The binder covered a largely nonpolar surface on a nuclease from Sphingomonadales. This patch took in the N-terminal helix, the loop after it, several strands with their adjoining loops, and part of a helix near the C-terminus.

Target sequence: MLFLMALLAAGPFSCTVTRVHDGDGPLWCSNGIKVRIAGVQAPDFESAAPCHRSDSRRANYICNDAAAARSQQIVERIVLHQTMTCQPMGTSYSRVVARCTLGDGRSLSCAVVTAGAAVRWDRYWRQYRMGECR

Starting nanobody (VHH): QVQLVESGGGLVQPGGSLRLSCAASGFTFSKAWMIWVRQAPGKGPEWIAYILNNVAIYRDDSTKGRFTISRDNAKNTLYLQMTSLKPEDTALYYCARLPEDPGMPYYRGPGTQVTVSS

Predicted structure:
């Protein structure tokens, strides 16, 4: 017999960031976890898989190498070699979608939006119960 | 089609040890996030530990000191090794697979009873 149980039972994990792929992740944690930054969308490199889609979902992605590189660099300045506390929200392929808190207490998702590296993806912002940025 | 079946529970004296097993089928086990949860009578469910691929995360240092979560992907089996058991550990222990989408339901097994008593 299978029972429905809320994901709220899972607790946070630590991520010390060793690598940033692009502005919404994955962020590579020293413990082997790959984190997708919850609730945001950043430009993709033109060589990346989303930019090679041939269906209507392709329009959901900003494919621009210069924009992706700038976004990546902004996120690197915020997180590279820093340790964050991350609440898992779910999976996306081989990555964990997580709400992460920086060492200074800021929301990672808010920090990258405020810094101009990414934009809110409102549907997922609501789904992950993310608050206002302060 | 997803099935999770726990085993290895039973009656044990304080200070004893048990190894719980969770046999999984109907999904790609090696790619799944797996969690152990317990529920004591009259209390809400309490998570113990989860494993992301091969990275173990524990609820607190006390849990980490006595319990070890592990997995064997070749056998599609999740484990919880418990040591230094206390009467407070008496509960129904079950495993679950975490969903890919946070809005989706997740699946758990029926559980295995652990009773720690003199």
């Amino acid at each position: 017999m299978l029972f429905l149980m809320a994901l709220l039972a899972a607790g946070p994990f630590s991520c010390t960031v060793t690598r940033v792929h692009d502005g919404d992740g994955p962020l590579w944690c020293s413990n082997g976890i790959k984190v997708r930054i919850a609730g945001v969308q950043a430009p993709d490199f033109e060589s990346a898989a989303p930019c090679h889609r041939s269906d209507s979902r392709r329009a959901n992605y900003i494919c621009n190498d210069a924009a992706a590189a700038r976004s990546q660099q902004i996120v690197e300045r915020i997180v590279l070699h820093q340790t964050m506390t991350c609440q898992p929200m779910g999976t996306s392929y081989s990555r964990v979608v997580a709400r992460c808190t920086l060492g200074d207490g800021r929301s990672l998702s808010c920090a990258v939006v405020t810094a101009g590296a990414a934009v809110r993806w409102d549907r997922y912002w609501r789904q992950y119960r993310m608050g206002e940025c302060r | 089609q997803v099935q999770l079946v726990e085993s290895g529970g039973g009656l044990v004296q304080p200070g004893g040890s048990l190894r719980l097993s969770c046999a999984a089928s109907g999904f790609t086990f090696s790619k799944a996030w797996m969690i152990w949860v317990r529920q004591a009578p009259g209390k809400g469910p309490e998570w113990i530990a989860y494993i992301l691929n091969n990275v173990a995360i524990y609820r607190d240092d006390s849990t980490k000191g006595r319990f070890t979560i592990s997995r064997d992907n070749a056998k599609n089996t999740l484990y919880l090794q418990m040591t230094s058991l206390k009467p407070e550990d008496t509960a129904l222990y079950y495993c679950a697979r975490l969903p890919e989408d946070p809005g989706m339901p997740y699946y758990r097994g029926p559980g295995t009873q652990v009773t720690v008593s003199s």

Residues were numbered sequentially along each chain, not by an antibody scheme. Every structure was a prediction, and every statement about binding was inferred from those predictions rather than measured. Each candidate was compared with the current lead, initially the starting nanobody.

The first candidate, E100P in CDR3, was about as likely to bind as the start, by the model. Glutamate and proline both only grazed the target's Gly90 and Thr91, so removing the charge probably cost little at the interface. Glu100 stayed.

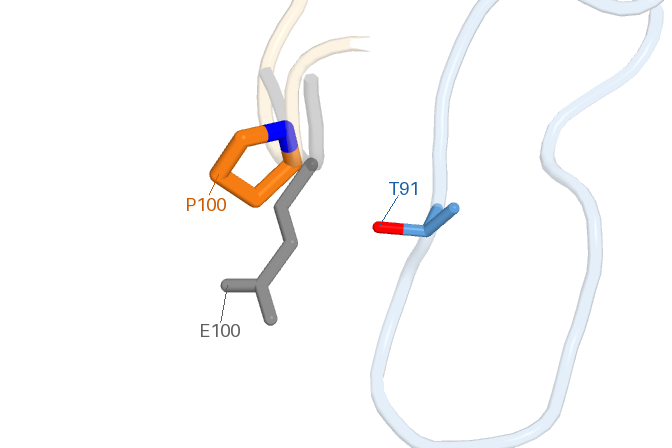
E100P beside the target's Thr91, with the old side chain in gray, the new one in orange and the target in blue. Throughout, dashed lines are the polar contacts of just the one model drawn; the text counts only contacts that most of the models share.

Y50V, in CDR2, made predicted binding far less likely and was dropped. The binder's Tyr50 had rested against the target's Ala10 and hydrogen-bonded to its backbone at Gly11. With valine, no reliable complex emerged. Its short side chain presumably could not reach this loop, and it had no group to supply the hydrogen bond.

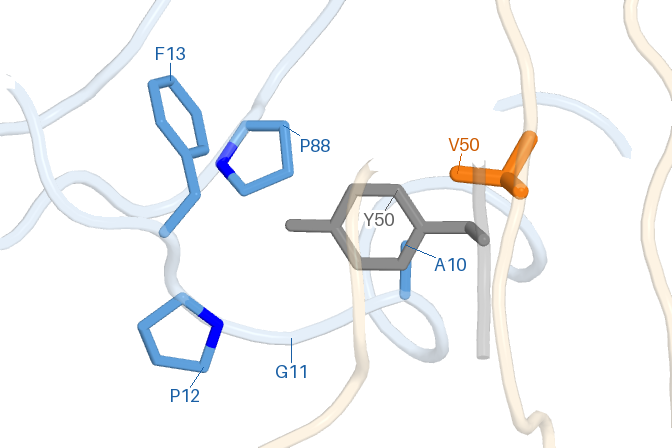
Y50V near the target's Ala10, Gly11 and Phe13.

Y50W, at the same position, was more likely to bind in the model and became the current lead. Tryptophan kept tyrosine's packing and hydrogen bond while also reaching the target's Phe13 and Ile33. The indole ring, which offers an NH donor and a broader nonpolar face, seemed to suit a site where exposed backbone lay beside hydrophobic side chains. Nearby, the binder's Trp33 exchanged target Val96 for Ala10, and its Leu52 gained target Thr91.

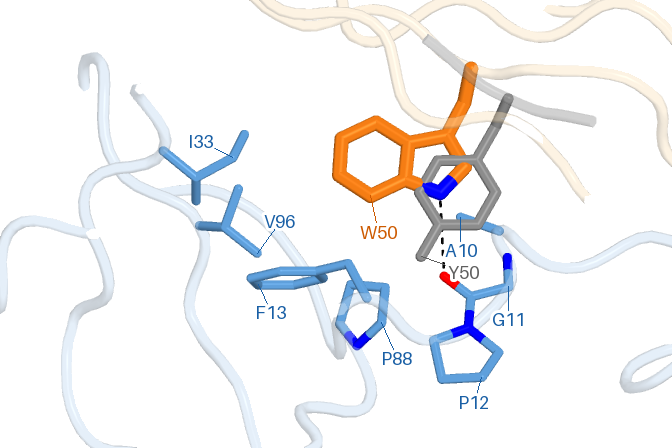
Y50W among the target's Ala10, Gly11, Phe13 and Ile33.

With I57F in CDR2, the modelled chance of binding fell sharply. The binder's Ile57 had leaned on the target's Phe13, whereas the phenylalanine variant could not be placed with confidence. A rigid ring may have been too bulky here despite being hydrophobic, and Ile57 was retained.

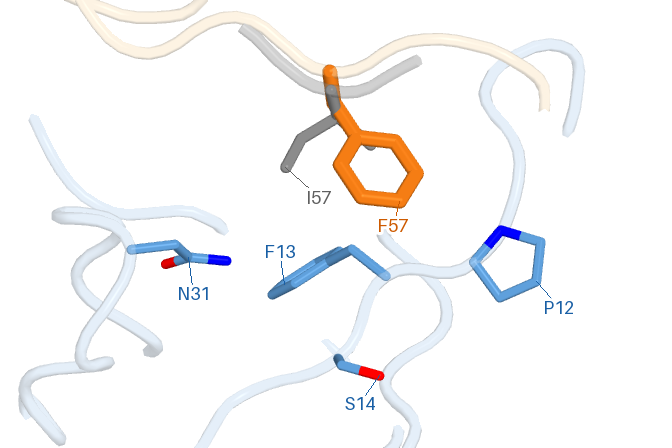
I57F beside the target's Pro12, Phe13 and Asn31.

The CDR1 substitution W33L raised the predicted likelihood of binding and was carried forward with Y50W. Tryptophan had covered the target's Ala10, Pro88, Gly90 and Thr91, while leucine met only Thr91. The binder's Leu52 shifted from target Thr91 to Ile33, its Leu98 moved from target Ala10 to Gly90, and its Tyr106 gained target Ala9. A backbone hydrogen bond between binder Glu100 and target Thr91 disappeared. These contacts alone did not explain the gain, although a smaller residue may have let its neighbors settle better.

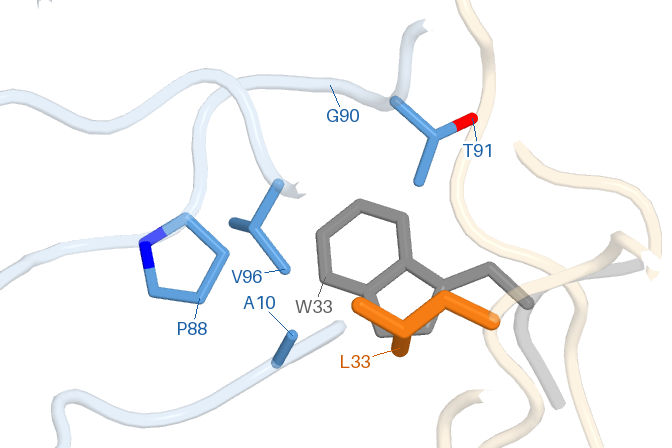
W33L facing the target's Ala10, Pro88, Gly90 and Thr91.

Y106S, in CDR3, left the modelled prospects of binding essentially unchanged. Tyrosine had lain against Ala9 in the target's N-terminal helix, and serine merely brushed Ala6 of that helix. The ring's packing therefore appeared dispensable, but the current lead kept Tyr106.

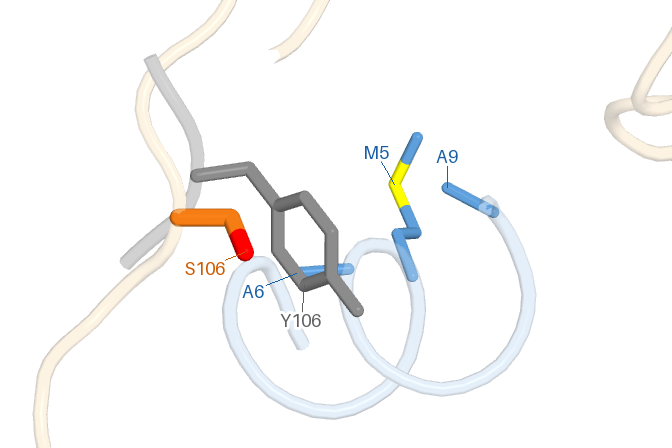
Y106S alongside the target's Met5, Ala6 and Ala9.

The model rated V55W, in CDR2, less likely to bind, and it was set aside. Valine had fitted against the target's Asn31, Gly32 and Ile33. Tryptophan lost the Asn31 contact, and the binder's Trp50 and Leu52 both lost touch with target Ile33. The large ring probably disturbed its neighbors' packing.

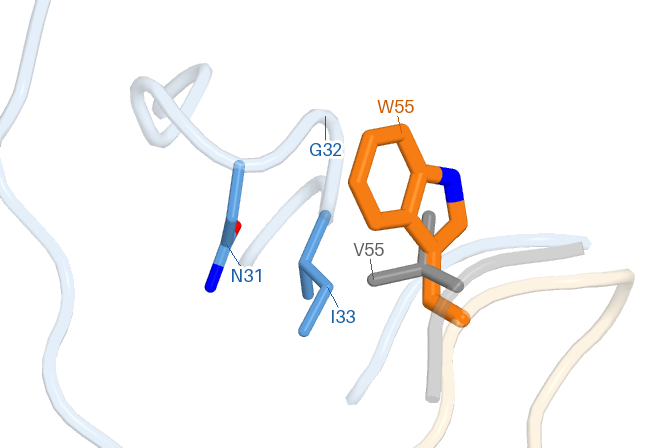
V55W next to the target's Asn31, Gly32 and Ile33.

Back in CDR1, L33D was far less likely to bind, according to the model. Leucine's contact with the target's Thr91 gave way to a prediction with no dependable binding arrangement. Burying a carboxylate without a compensating partner is costly, which may explain the result. Leu33 remained.

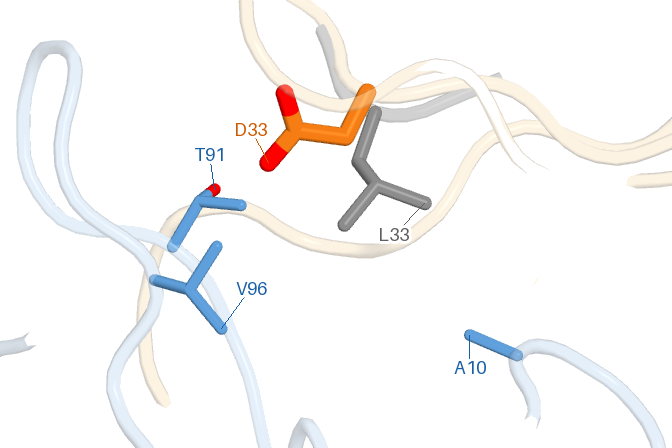
L33D laid onto the earlier design's pose, near the target's Ala10, Thr91 and Val96.

E100H in CDR3 made no appreciable difference to predicted binding and was not adopted. Like glutamate, histidine only skimmed the target's Gly90 and Thr91. Together with the proline result, this suggested that the side chain here contributed little.

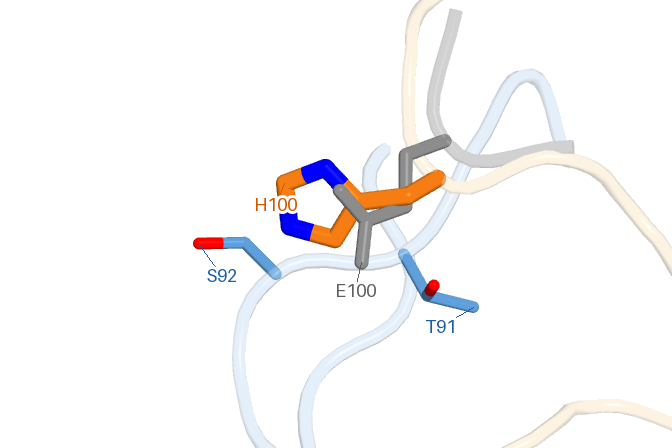
E100H beside the target's Thr91 and Ser92.

For L33R in CDR1, the computed likelihood of binding dropped steeply, so leucine again stayed. Where leucine had touched the target's Thr91, arginine yielded no trustworthy complex. Charges of both signs had now fared badly, suggesting that this position needed a nonpolar side chain.

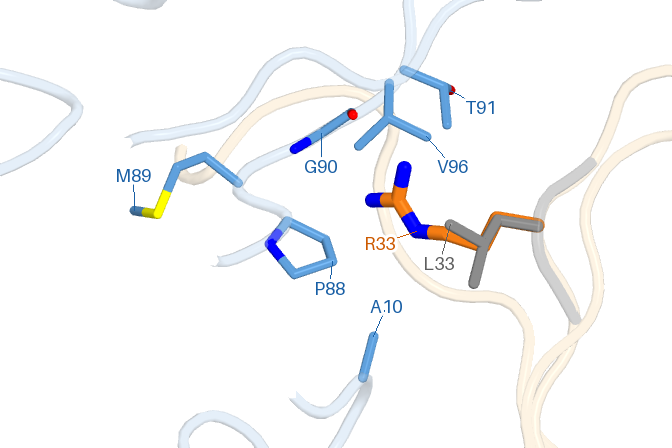
L33R laid onto the earlier design's pose, near the target's Pro88, Gly90, Thr91 and Val96.

V55F, in CDR2, lowered the modelled chance of binding and was discarded. Phenylalanine preserved valine's contacts with the target's Asn31, Gly32 and Ile33, and the binder's Ile57 also reached that isoleucine. However, binder Leu52 lost target Ile33, just as it had with V55W. Both aromatic substitutions thus seemed to crowd a useful neighbor.

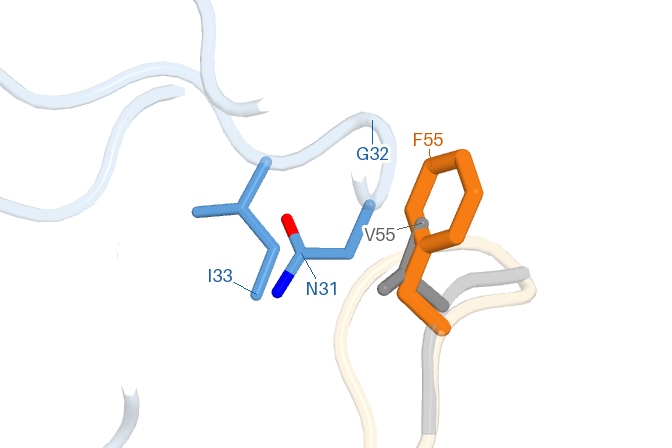
V55F next to the target's Asn31, Gly32 and Ile33.

The CDR2 candidate W50N came out far less likely to bind in the model. In the current lead, Trp50 spanned the target's Ala10, Gly11, Phe13, Ile33, Pro88 and Val96 and hydrogen-bonded to the Gly11 backbone. The asparagine variant found no convincing position on the target. Asparagine can also donate a hydrogen bond, so the ring's reach and nonpolar area were probably needed. Trp50 was kept.

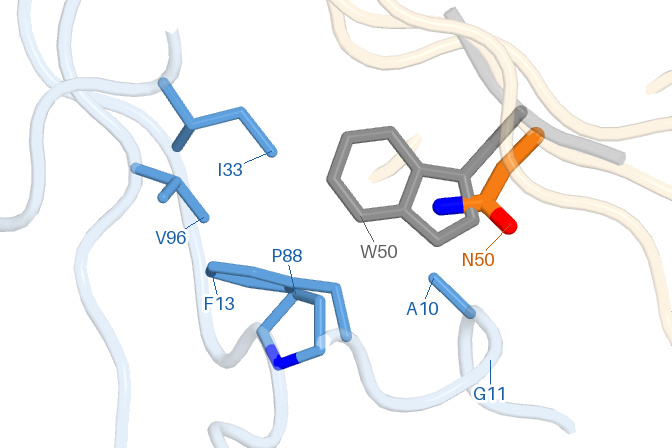
W50N among the target's Ala10, Gly11, Phe13, Ile33, Pro88 and Val96.

With L52F, also in CDR2, binding became more likely by the model, and this candidate took over as the current lead. Leucine had contacted only the target's Ile33. Phenylalanine held that contact and extended to the target's Thr91, Ser94, Arg95 and Val96. Its flat ring apparently bridged separate stretches of the target chain, using space that leucine had left unfilled.

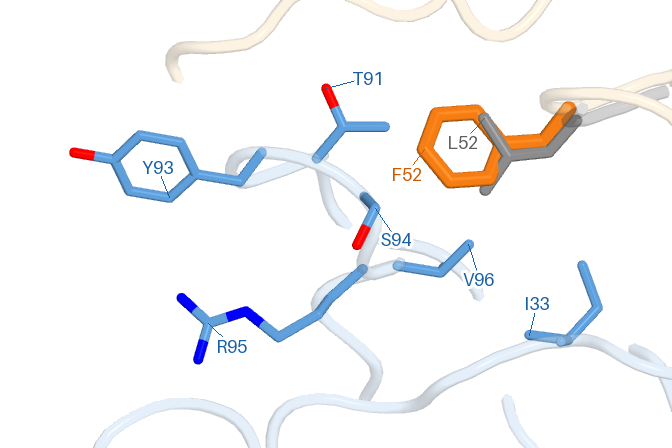
L52F among the target's Ile33, Thr91, Ser94, Arg95 and Val96.

I57R in CDR2 greatly reduced the predicted likelihood of binding and was rejected. Arginine still lay against the target's Phe13, as isoleucine had, and binder Leu98 gained target Met89, but binder Phe52 lost target Ile33. These modest shifts did not fully account for so large a drop. Since phenylalanine had also fared poorly, the site probably favored a compact side chain, with charge perhaps an added burden.

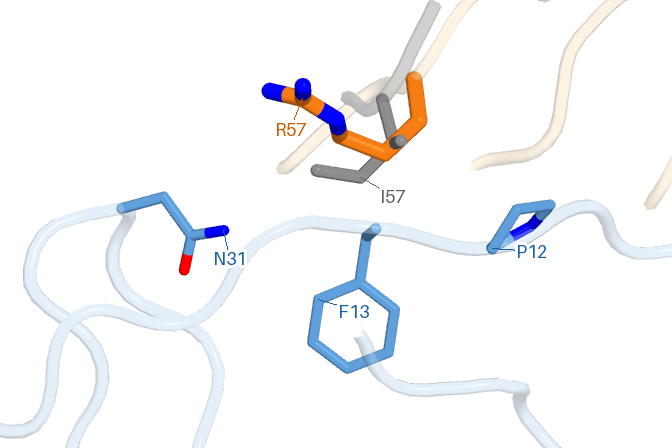
I57R beside the target's Pro12, Phe13 and Asn31.

D101N, in CDR3, was neither clearly more nor less likely to bind in the model. Aspartate had hardly reached the target's Gln127, while asparagine sat against it. The closer contact brought no evident benefit, and Asp101 stayed.

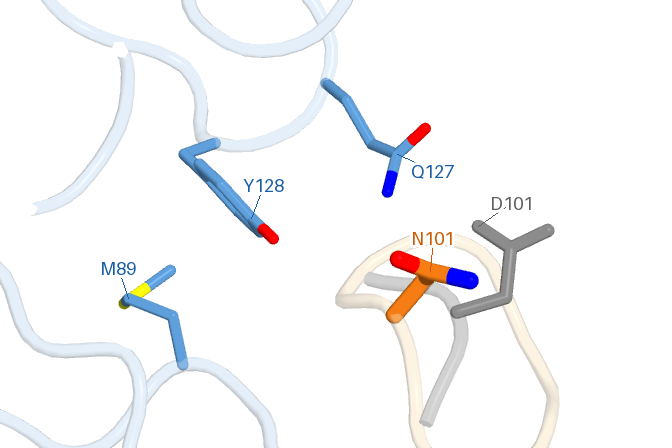
D101N near the target's Met89, Gln127 and Tyr128.

The best design overall was W33L/Y50W/L52F. By the model it was far more likely to bind than the starting nanobody, and its interface was predicted with confidence.

Final sequence: QVQLVESGGGLVQPGGSLRLSCAASGFTFSKALMIWVRQAPGKGPEWIAWIFNNVAIYRDDSTKGRFTISRDNAKNTLYLQMTSLKPEDTALYYCARLPEDPGMPYYRGPGTQVTVSS

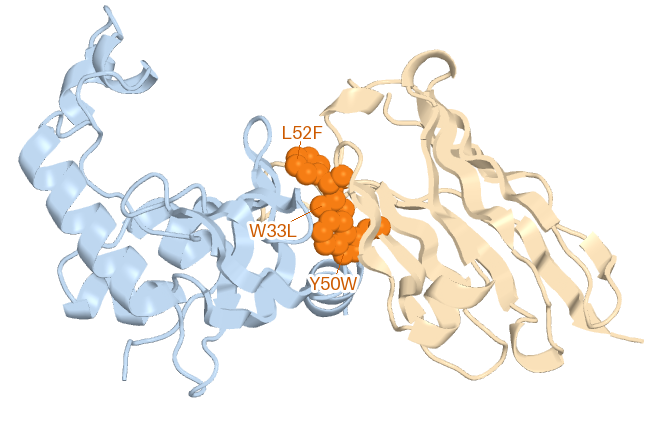
The whole final complex, with the target in pale blue, the binder in pale orange and the W33L/Y50W/L52F side chains as orange spheres.

The predictions favored a hydrophobic interface built around CDR2. Binder position 50 did best with tryptophan, which covered the target's Ala10, Phe13, Ile33 and Pro88 while hydrogen-bonding to its Gly11 backbone. Binder position 52 benefited from a phenylalanine reaching from target Ile33 to the stretch between Thr91 and Val96. Around these rings, the model preferred aliphatic binder residues: Leu33 against target Thr91, Val55 against target Gly32 and Ile33, and Ile57 against target Phe13. CDR3 positions 100, 101 and 106 tolerated the substitutions tried but gained nothing from them. The changes to avoid in the binder, by these predictions, were a small side chain at 50, a charge at 33, arginine at 57, and bulky aromatic rings at 33, 55 or 57.